Student: One target tyrosine sits among several of this nanobody's aromatic side chains. The target is a helix-hairpin-helix domain-containing protein from Gammaproteobacteria.

Target sequence: MNQSLHSELFRVTSIPYSSSSYVIFSGIPLNDETSQIKDGKYYVTIKARPDTLPAQPSQGQQWTVHGKPLIERVEIGDVVMQQHTYESPEHVICTLPETGEQLIQFIAKEPDFKGIGLGKARALWQLLGEQFHATLRTDTPESRERLKGILSDVSIDALFNGYAKYKNLNHCNWMAECRIPSPIQQRILKFHGESSVDAIKANPYLLVGFGMGFEDVDALSQTKFEVELKDPTRLSPRCQNSCRLI

Starting nanobody: QVQLQESGGGLVQAGGSLRLSCAASGRTVSSADFGWFRQAPGKEREFVATVTGSGRSTVYADFVKGRFTLSRDNAKNMVYLQMNSLKPEDTAVYYCGAFVNALRLGALGAAIYWGQGTQVTVSS

Predicted starting complex, target first:
């Protein structure tokens, strides 16, 4: 094997193929610290079954992929670039900006948030702060009432409807922190829905039934739920919530 | 611009074999990824197999189950799909697709170019 393990953040720029059974999408690599476009000589391509992905790919989304890419030289007109291709990657994450100017730009530029430009996006950040995603995940009369001072009813509808494509992302991200492979995440979500995280916490060995290897599940169970077995004179707890993979 | 022409389709009995060919011409075809796709009447076009520009990586849809083999001849700009152990449910129009990337306004864009398709009919 001549491939090395990579971890790559990219912005989706192209979806040349998308069907119910397969998707191919590509993006421009981003700097991990600034989320700005690298002046790079490569791009990232994912080829996968859509039922293994945490979200339907769409232009403008930010994704992280972990795995061993096939790296190839590609000529595009007079320009030579590299393509980093991940085929059926088991560890993918669709991440959204959490705070500040990056969140404001995300809100303003998301095509499904119709009627919400930069000014309204900034007002949403000022109103909701770090609670933006949590507020939008839960479409309630209370959540909508909080927005009426800033947005019209039409724009509130567009915001919640546009955000619906990210509804499971919180659960997917939690499972990714536990190193649960993305295909297994989707199987669990299909079966347990909103209860998926609670079901895993109650009995992590259910993951064996969804295709995760017993040894991997056993290691996860001991790491996440082994606080009682920890000897005070040995390794300090790795802060099980903060010592997760990724 | 890229042009693709499929050939090799036809009528075959279940259990039989066919070899589809895709001749590619145009700019940047030597570095393009290629794929085979199929569309049965009333259904969406579905993925069958794809190969990278170098030919070093090939991915198949699950329903293939080792029955089909995709290969590529970069010197001739040809892509092949060897289909063995054909079943009636393999009946479809088979399309060759080329994934060509281009820089547009400083951002990478991609397009897929389709051939005209070749009919494969598998009778029982």

What holds that tyrosine?

Tutor: Numbering sequentially along each chain, it is target Y17. Binder F37, F99 and W114 pack against it, while the backbones of binder R45 and F47 hydrogen-bond to it. Every structure and binding effect here is inferred by computation, not observed.

Student: Taking this nanobody as the parent sequence, is predicted binding lower or higher after R56Y?

Tutor: Lower. In CDR2, R56 rests against target L70. A rigid ring may fit there less easily than a flexible chain, but the mutant has no reliable pose to confirm that. The parent sequence stays.

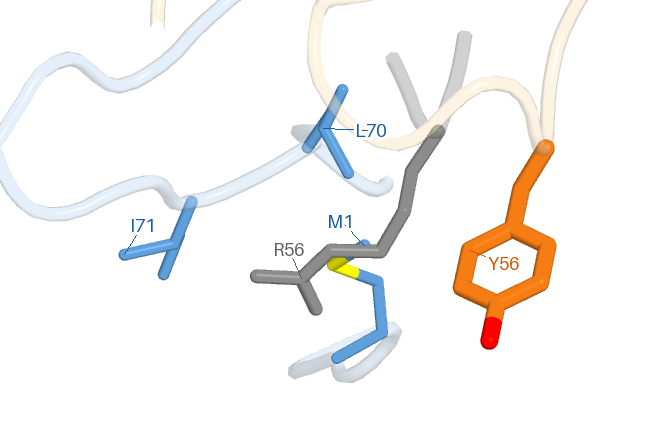
R56Y near target L70 and I71, with the old side chain gray, the new one orange and target residues blue. Here and below, any dashes link polar atoms that lie close in one sampled model; the text follows the consensus of the predictions, so the two can differ.

Student: Does the mutant with S57D and L108F bind more tightly or more loosely?

Tutor: More loosely, by prediction, so both are dropped. S57 hydrogen-bonds to target E87, which aspartate could repel. In CDR3, L108 lies against target I28 and Y43, its backbone bonded to target T13, and phenylalanine could crowd that spot. With an uncertain pose, neither replacement can be singled out.

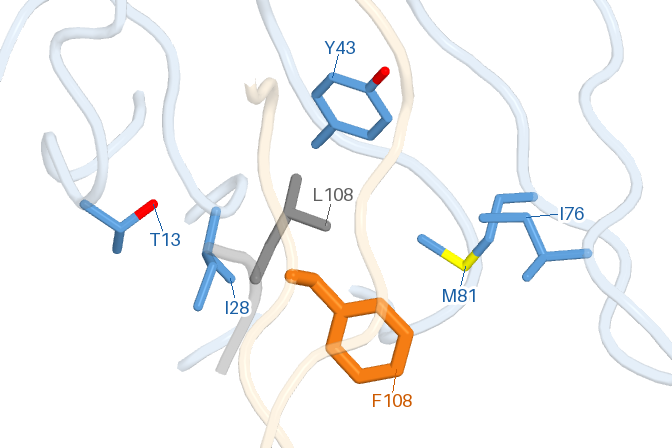
L108F with target T13, I28 and Y43.

Student: Tag S31N as better, worse or a tie.

Tutor: A predicted tie. This CDR1 position trades a hydrogen bond to the backbone of target E75 for packing on target V74, while binder R56, F99 and L108 each lose some packing. Nothing is gained overall, so serine stays.

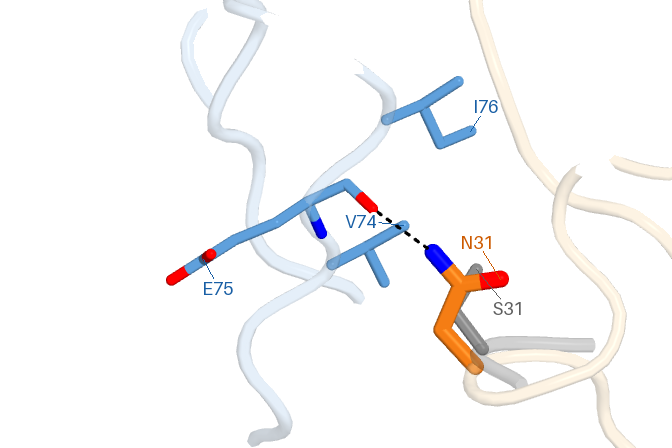
S31N beside target V74, E75 and I76.

Student: Briefly, what is the expected effect of A102I?

Tutor: Essentially none. Both side chains only graze target I76 from CDR3, so the extra bulk finds little use. Binder S31 loses its bond to target E75, and binder F99 its contact with target P16. The parent sequence is unchanged.

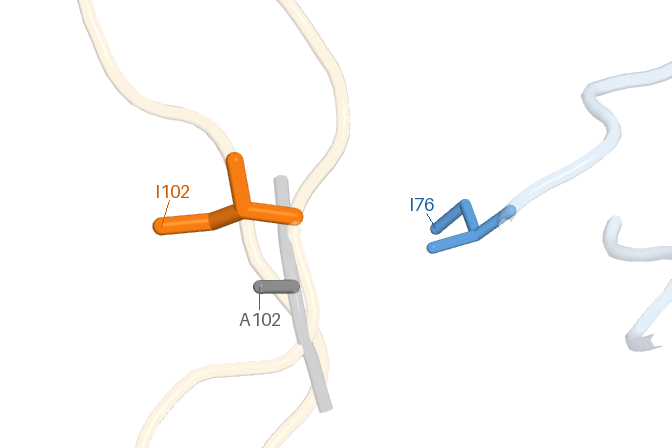
A102I near target I76.

Student: Is T52K predicted to strengthen or weaken binding?

Tutor: To weaken it, so it is set aside. T52 in CDR2 touches target L70 and hydrogen-bonds to target E72. Lysine might seem a natural partner for glutamate, but it is long, and target K47 is nearby. Crowding or repulsion is plausible, though no dependable pose emerges.

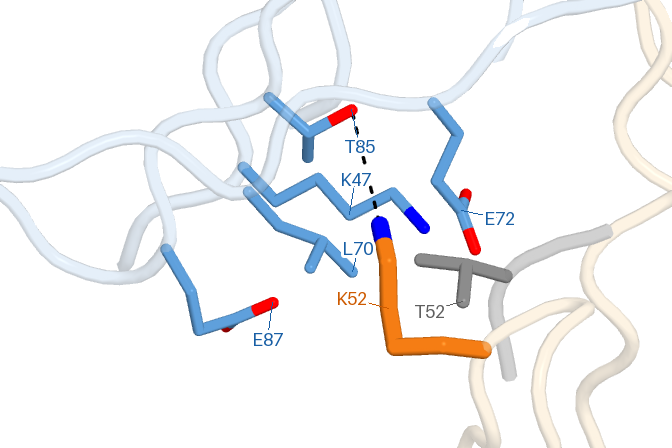
T52K among target K47, L70 and E72.

Student: Will the target be bound less tightly after T52N?

Tutor: No, more tightly, according to the prediction. Asparagine keeps both the L70 packing and the E72 bond, suggesting that a short, neutral, polar group suits this spot. Binder S54 and R56 actually lose contacts, so the contacts alone don't explain the gain. T52N enters the parent sequence.

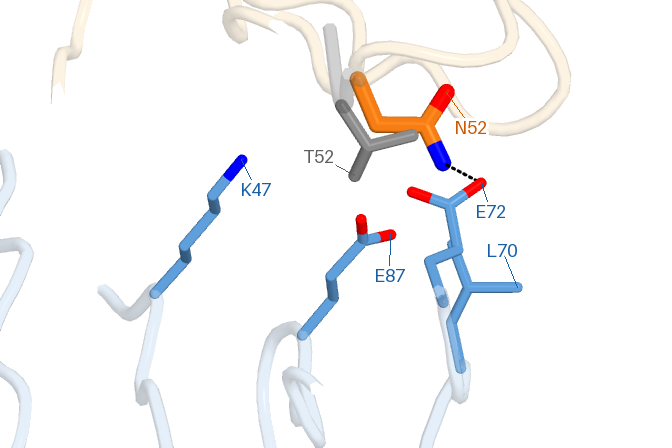
T52N with target L70 and E72.

Student: Is computed binding lower or higher with S57T and L108I together?

Tutor: Lower, and neither is kept. Both introduce branching next to the backbone, which might disturb S57's bond to target E87 or L108's fit against target T13, I28 and Y43. The pose is too uncertain to say which.

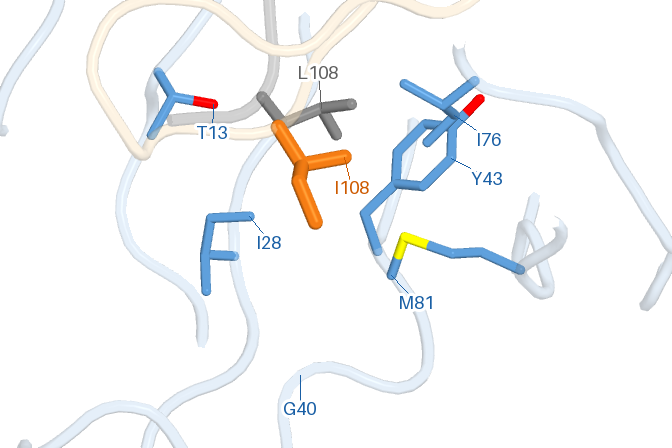
L108I near target T13, I28 and Y43.

Student: Does A107I bind more tightly or more loosely than the parent sequence?

Tutor: Much more loosely in the model, so alanine remains. A107 has no lasting target contact, and the mutant has no trustworthy pose. Contacts offer no explanation; perhaps a bulky, branched residue distorts CDR3.

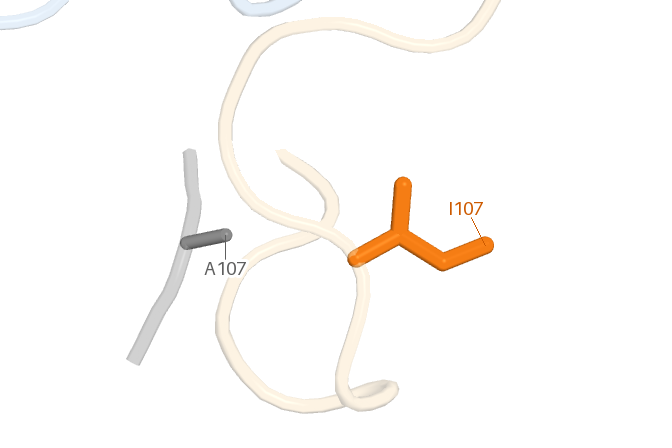
A107I laid onto the earlier design's pose, with no target residue close enough to draw.

Student: Better, worse or tie for F99D?

Tutor: Predicted to be far worse, and discarded. The CDR3 ring of F99 covers target P16 and I24. Aspartate would remove that nonpolar cover and put a charge on a greasy patch, a likely reason why no convincing pose is found.

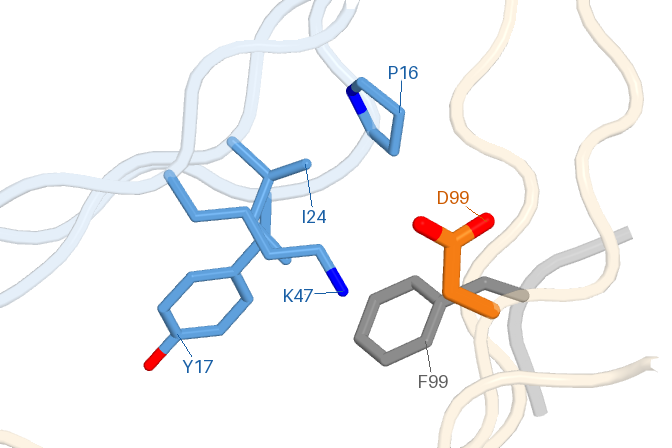
F99D with target P16, Y17, I24 and K47.

Student: What should I expect from S31T with I112M?

Tutor: Enhanced predicted binding. S31 has no stable contact in this parent sequence, whereas threonine, with its added methyl, packs on target V74. In CDR3, I112 only brushes target P16, while the longer methionine settles against it. Either or both could be responsible, and both are carried forward.

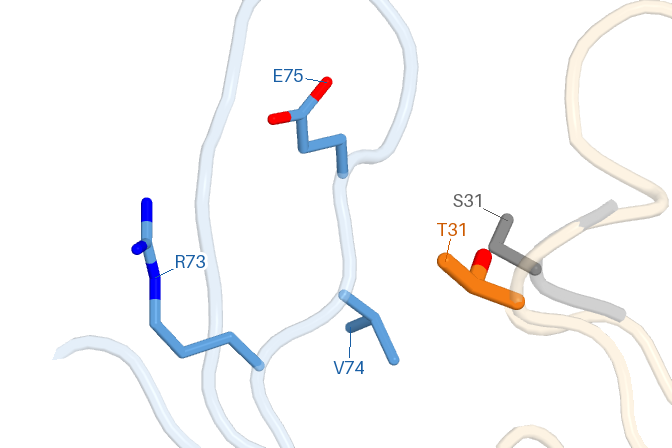
S31T beside target R73, V74 and E75.

Student: Is L108G predicted to strengthen or weaken binding?

Tutor: To strengthen it. Leucine's packing on target I28 and Y43 disappears, as does binder N101's hydrogen bond to Y43. However, glycine forms the backbone bond to target T13 that leucine no longer makes in this parent sequence. Backbone freedom may matter more here than side-chain bulk. G108 is retained.

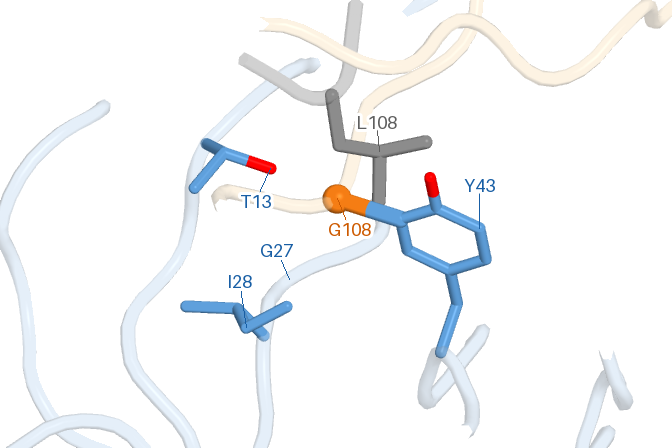
L108G with target T13, I28 and Y43.

Student: Will the target be bound less tightly after T58I and A110P?

Tutor: No, about equally tightly, as modelled. Position 58 in CDR2 makes no persistent contact either way. In CDR3, proline preserves alanine's backbone bond to target S14 and adds packing on target S26 and Y43, while binder N101 regains its bond to Y43. These additions bring no net benefit, and the parent sequence stands.

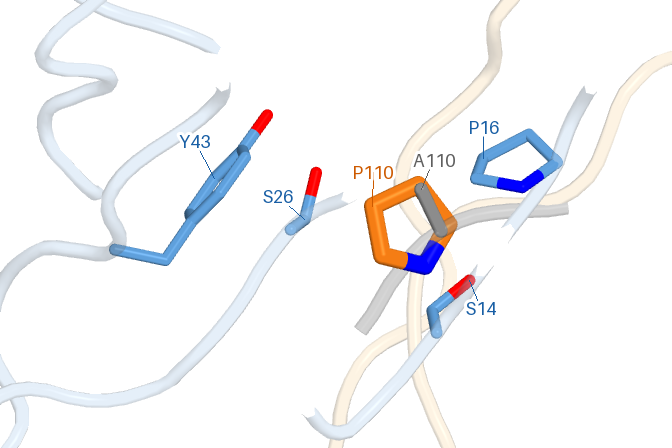
A110P among target S14, S26 and Y43.

Student: Is predicted binding lower or higher after S54G plus A111P?

Tutor: Far lower, so neither is adopted. S54 in CDR2 bonds to target E72 through both backbone and hydroxyl, while glycine hardly reaches it. In CDR3, proline loses alanine's faint touch on target P16.

The pose shifts. Binder T50 now meets target I24, and binder N52 bonds to target Q83 and T85. But binder D33 loses its salt bridge to target K47, and binder E44 and R45 lose backbone-mediated bonds to target S20 and Y17. A missing hydroxyl or a stiffened loop could each contribute.

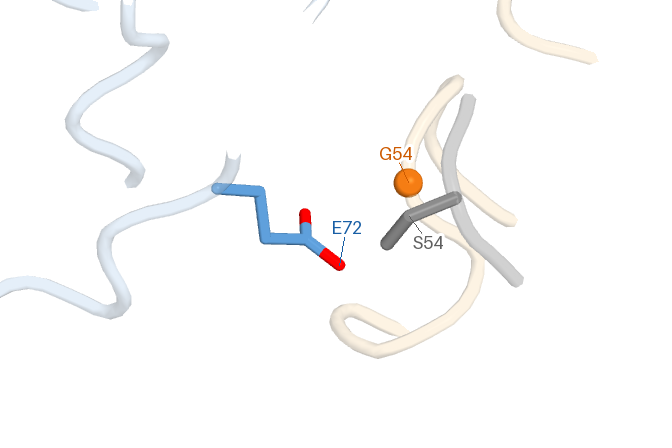
S54G near target E72, with the old binder laid onto the new pose.

Student: Does the S30D and T50W mutant bind more tightly or more loosely?

Tutor: Far more loosely, the prediction says, and both are left out. S30 in CDR1 has no regular target partner, but T50 in CDR2 packs against and hydrogen-bonds to target K47. Tryptophan may be too large there, although the pose is unreliable and the aspartate could share the blame.

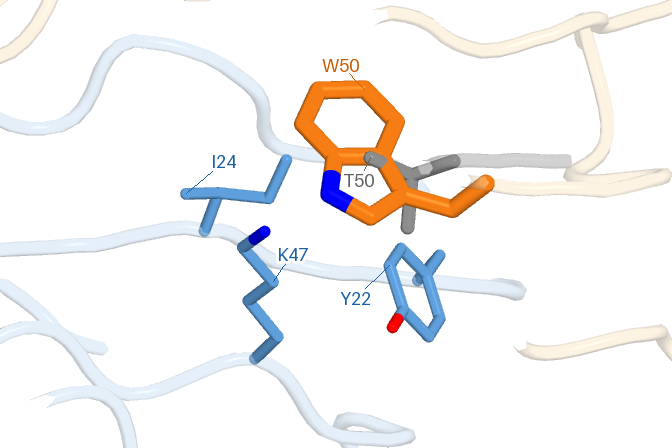
T50W with target Y22, I24 and K47.

Student: And A102I in the current parent sequence: better, worse or tie?

Tutor: Worse this time, by prediction. A102 now makes a backbone hydrogen bond to target Y43. Isoleucine loses it and still only skims target I76, while binder T50 stops packing on target K47. The earlier tie may reflect having no such bond to lose. Alanine stays.

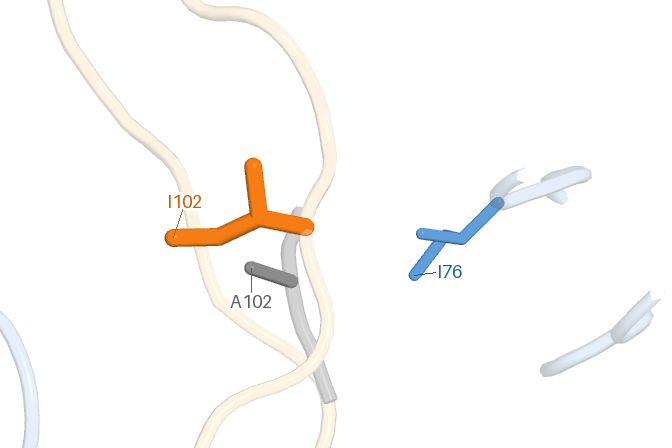
A102I beside target I76.

Student: Which design comes out best overall?

Tutor: The one carrying S31T, T52N, L108G and I112M. It is predicted to bind far better than the starting nanobody, with moderate confidence in its interface.

Its sequence: QVQLQESGGGLVQAGGSLRLSCAASGRTVSTADFGWFRQAPGKEREFVATVNGSGRSTVYADFVKGRFTLSRDNAKNMVYLQMNSLKPEDTAVYYCGAFVNALRLGAGGAAMYWGQGTQVTVSS

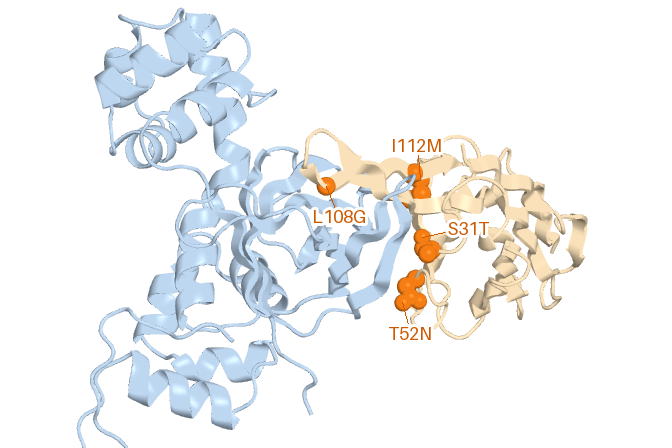
The whole final complex, with the target pale blue, the binder pale orange and the side chains that differ from the start as orange spheres.

Student: What does this target want from a binder?

Tutor: The predictions favor aromatic framework residues, binder F37, F47 and W114, around target Y17, and nonpolar cover for target P16, supplied by binder F99 and M112. Short polar side chains suit CDR2: binder T50 meets target K47, binder N52 and S54 meet target E72, and binder S57 meets target E87. Acidic binder D33 and D62 pair with target K47 and R49, while binder T31 rests on target V74.

In CDR3, they favor small residues at 102, 108 and 110, whose backbones bond to target Y43, T13 and S14, although proline appears tolerated at 110. They argue against aspartate at binder position 99, lysine at 52, tyrosine at 56 and isoleucine at 102 or 107. Bulk at 50 or 108 and loss of the hydroxyl at 54 also look risky, though that evidence comes from paired replacements.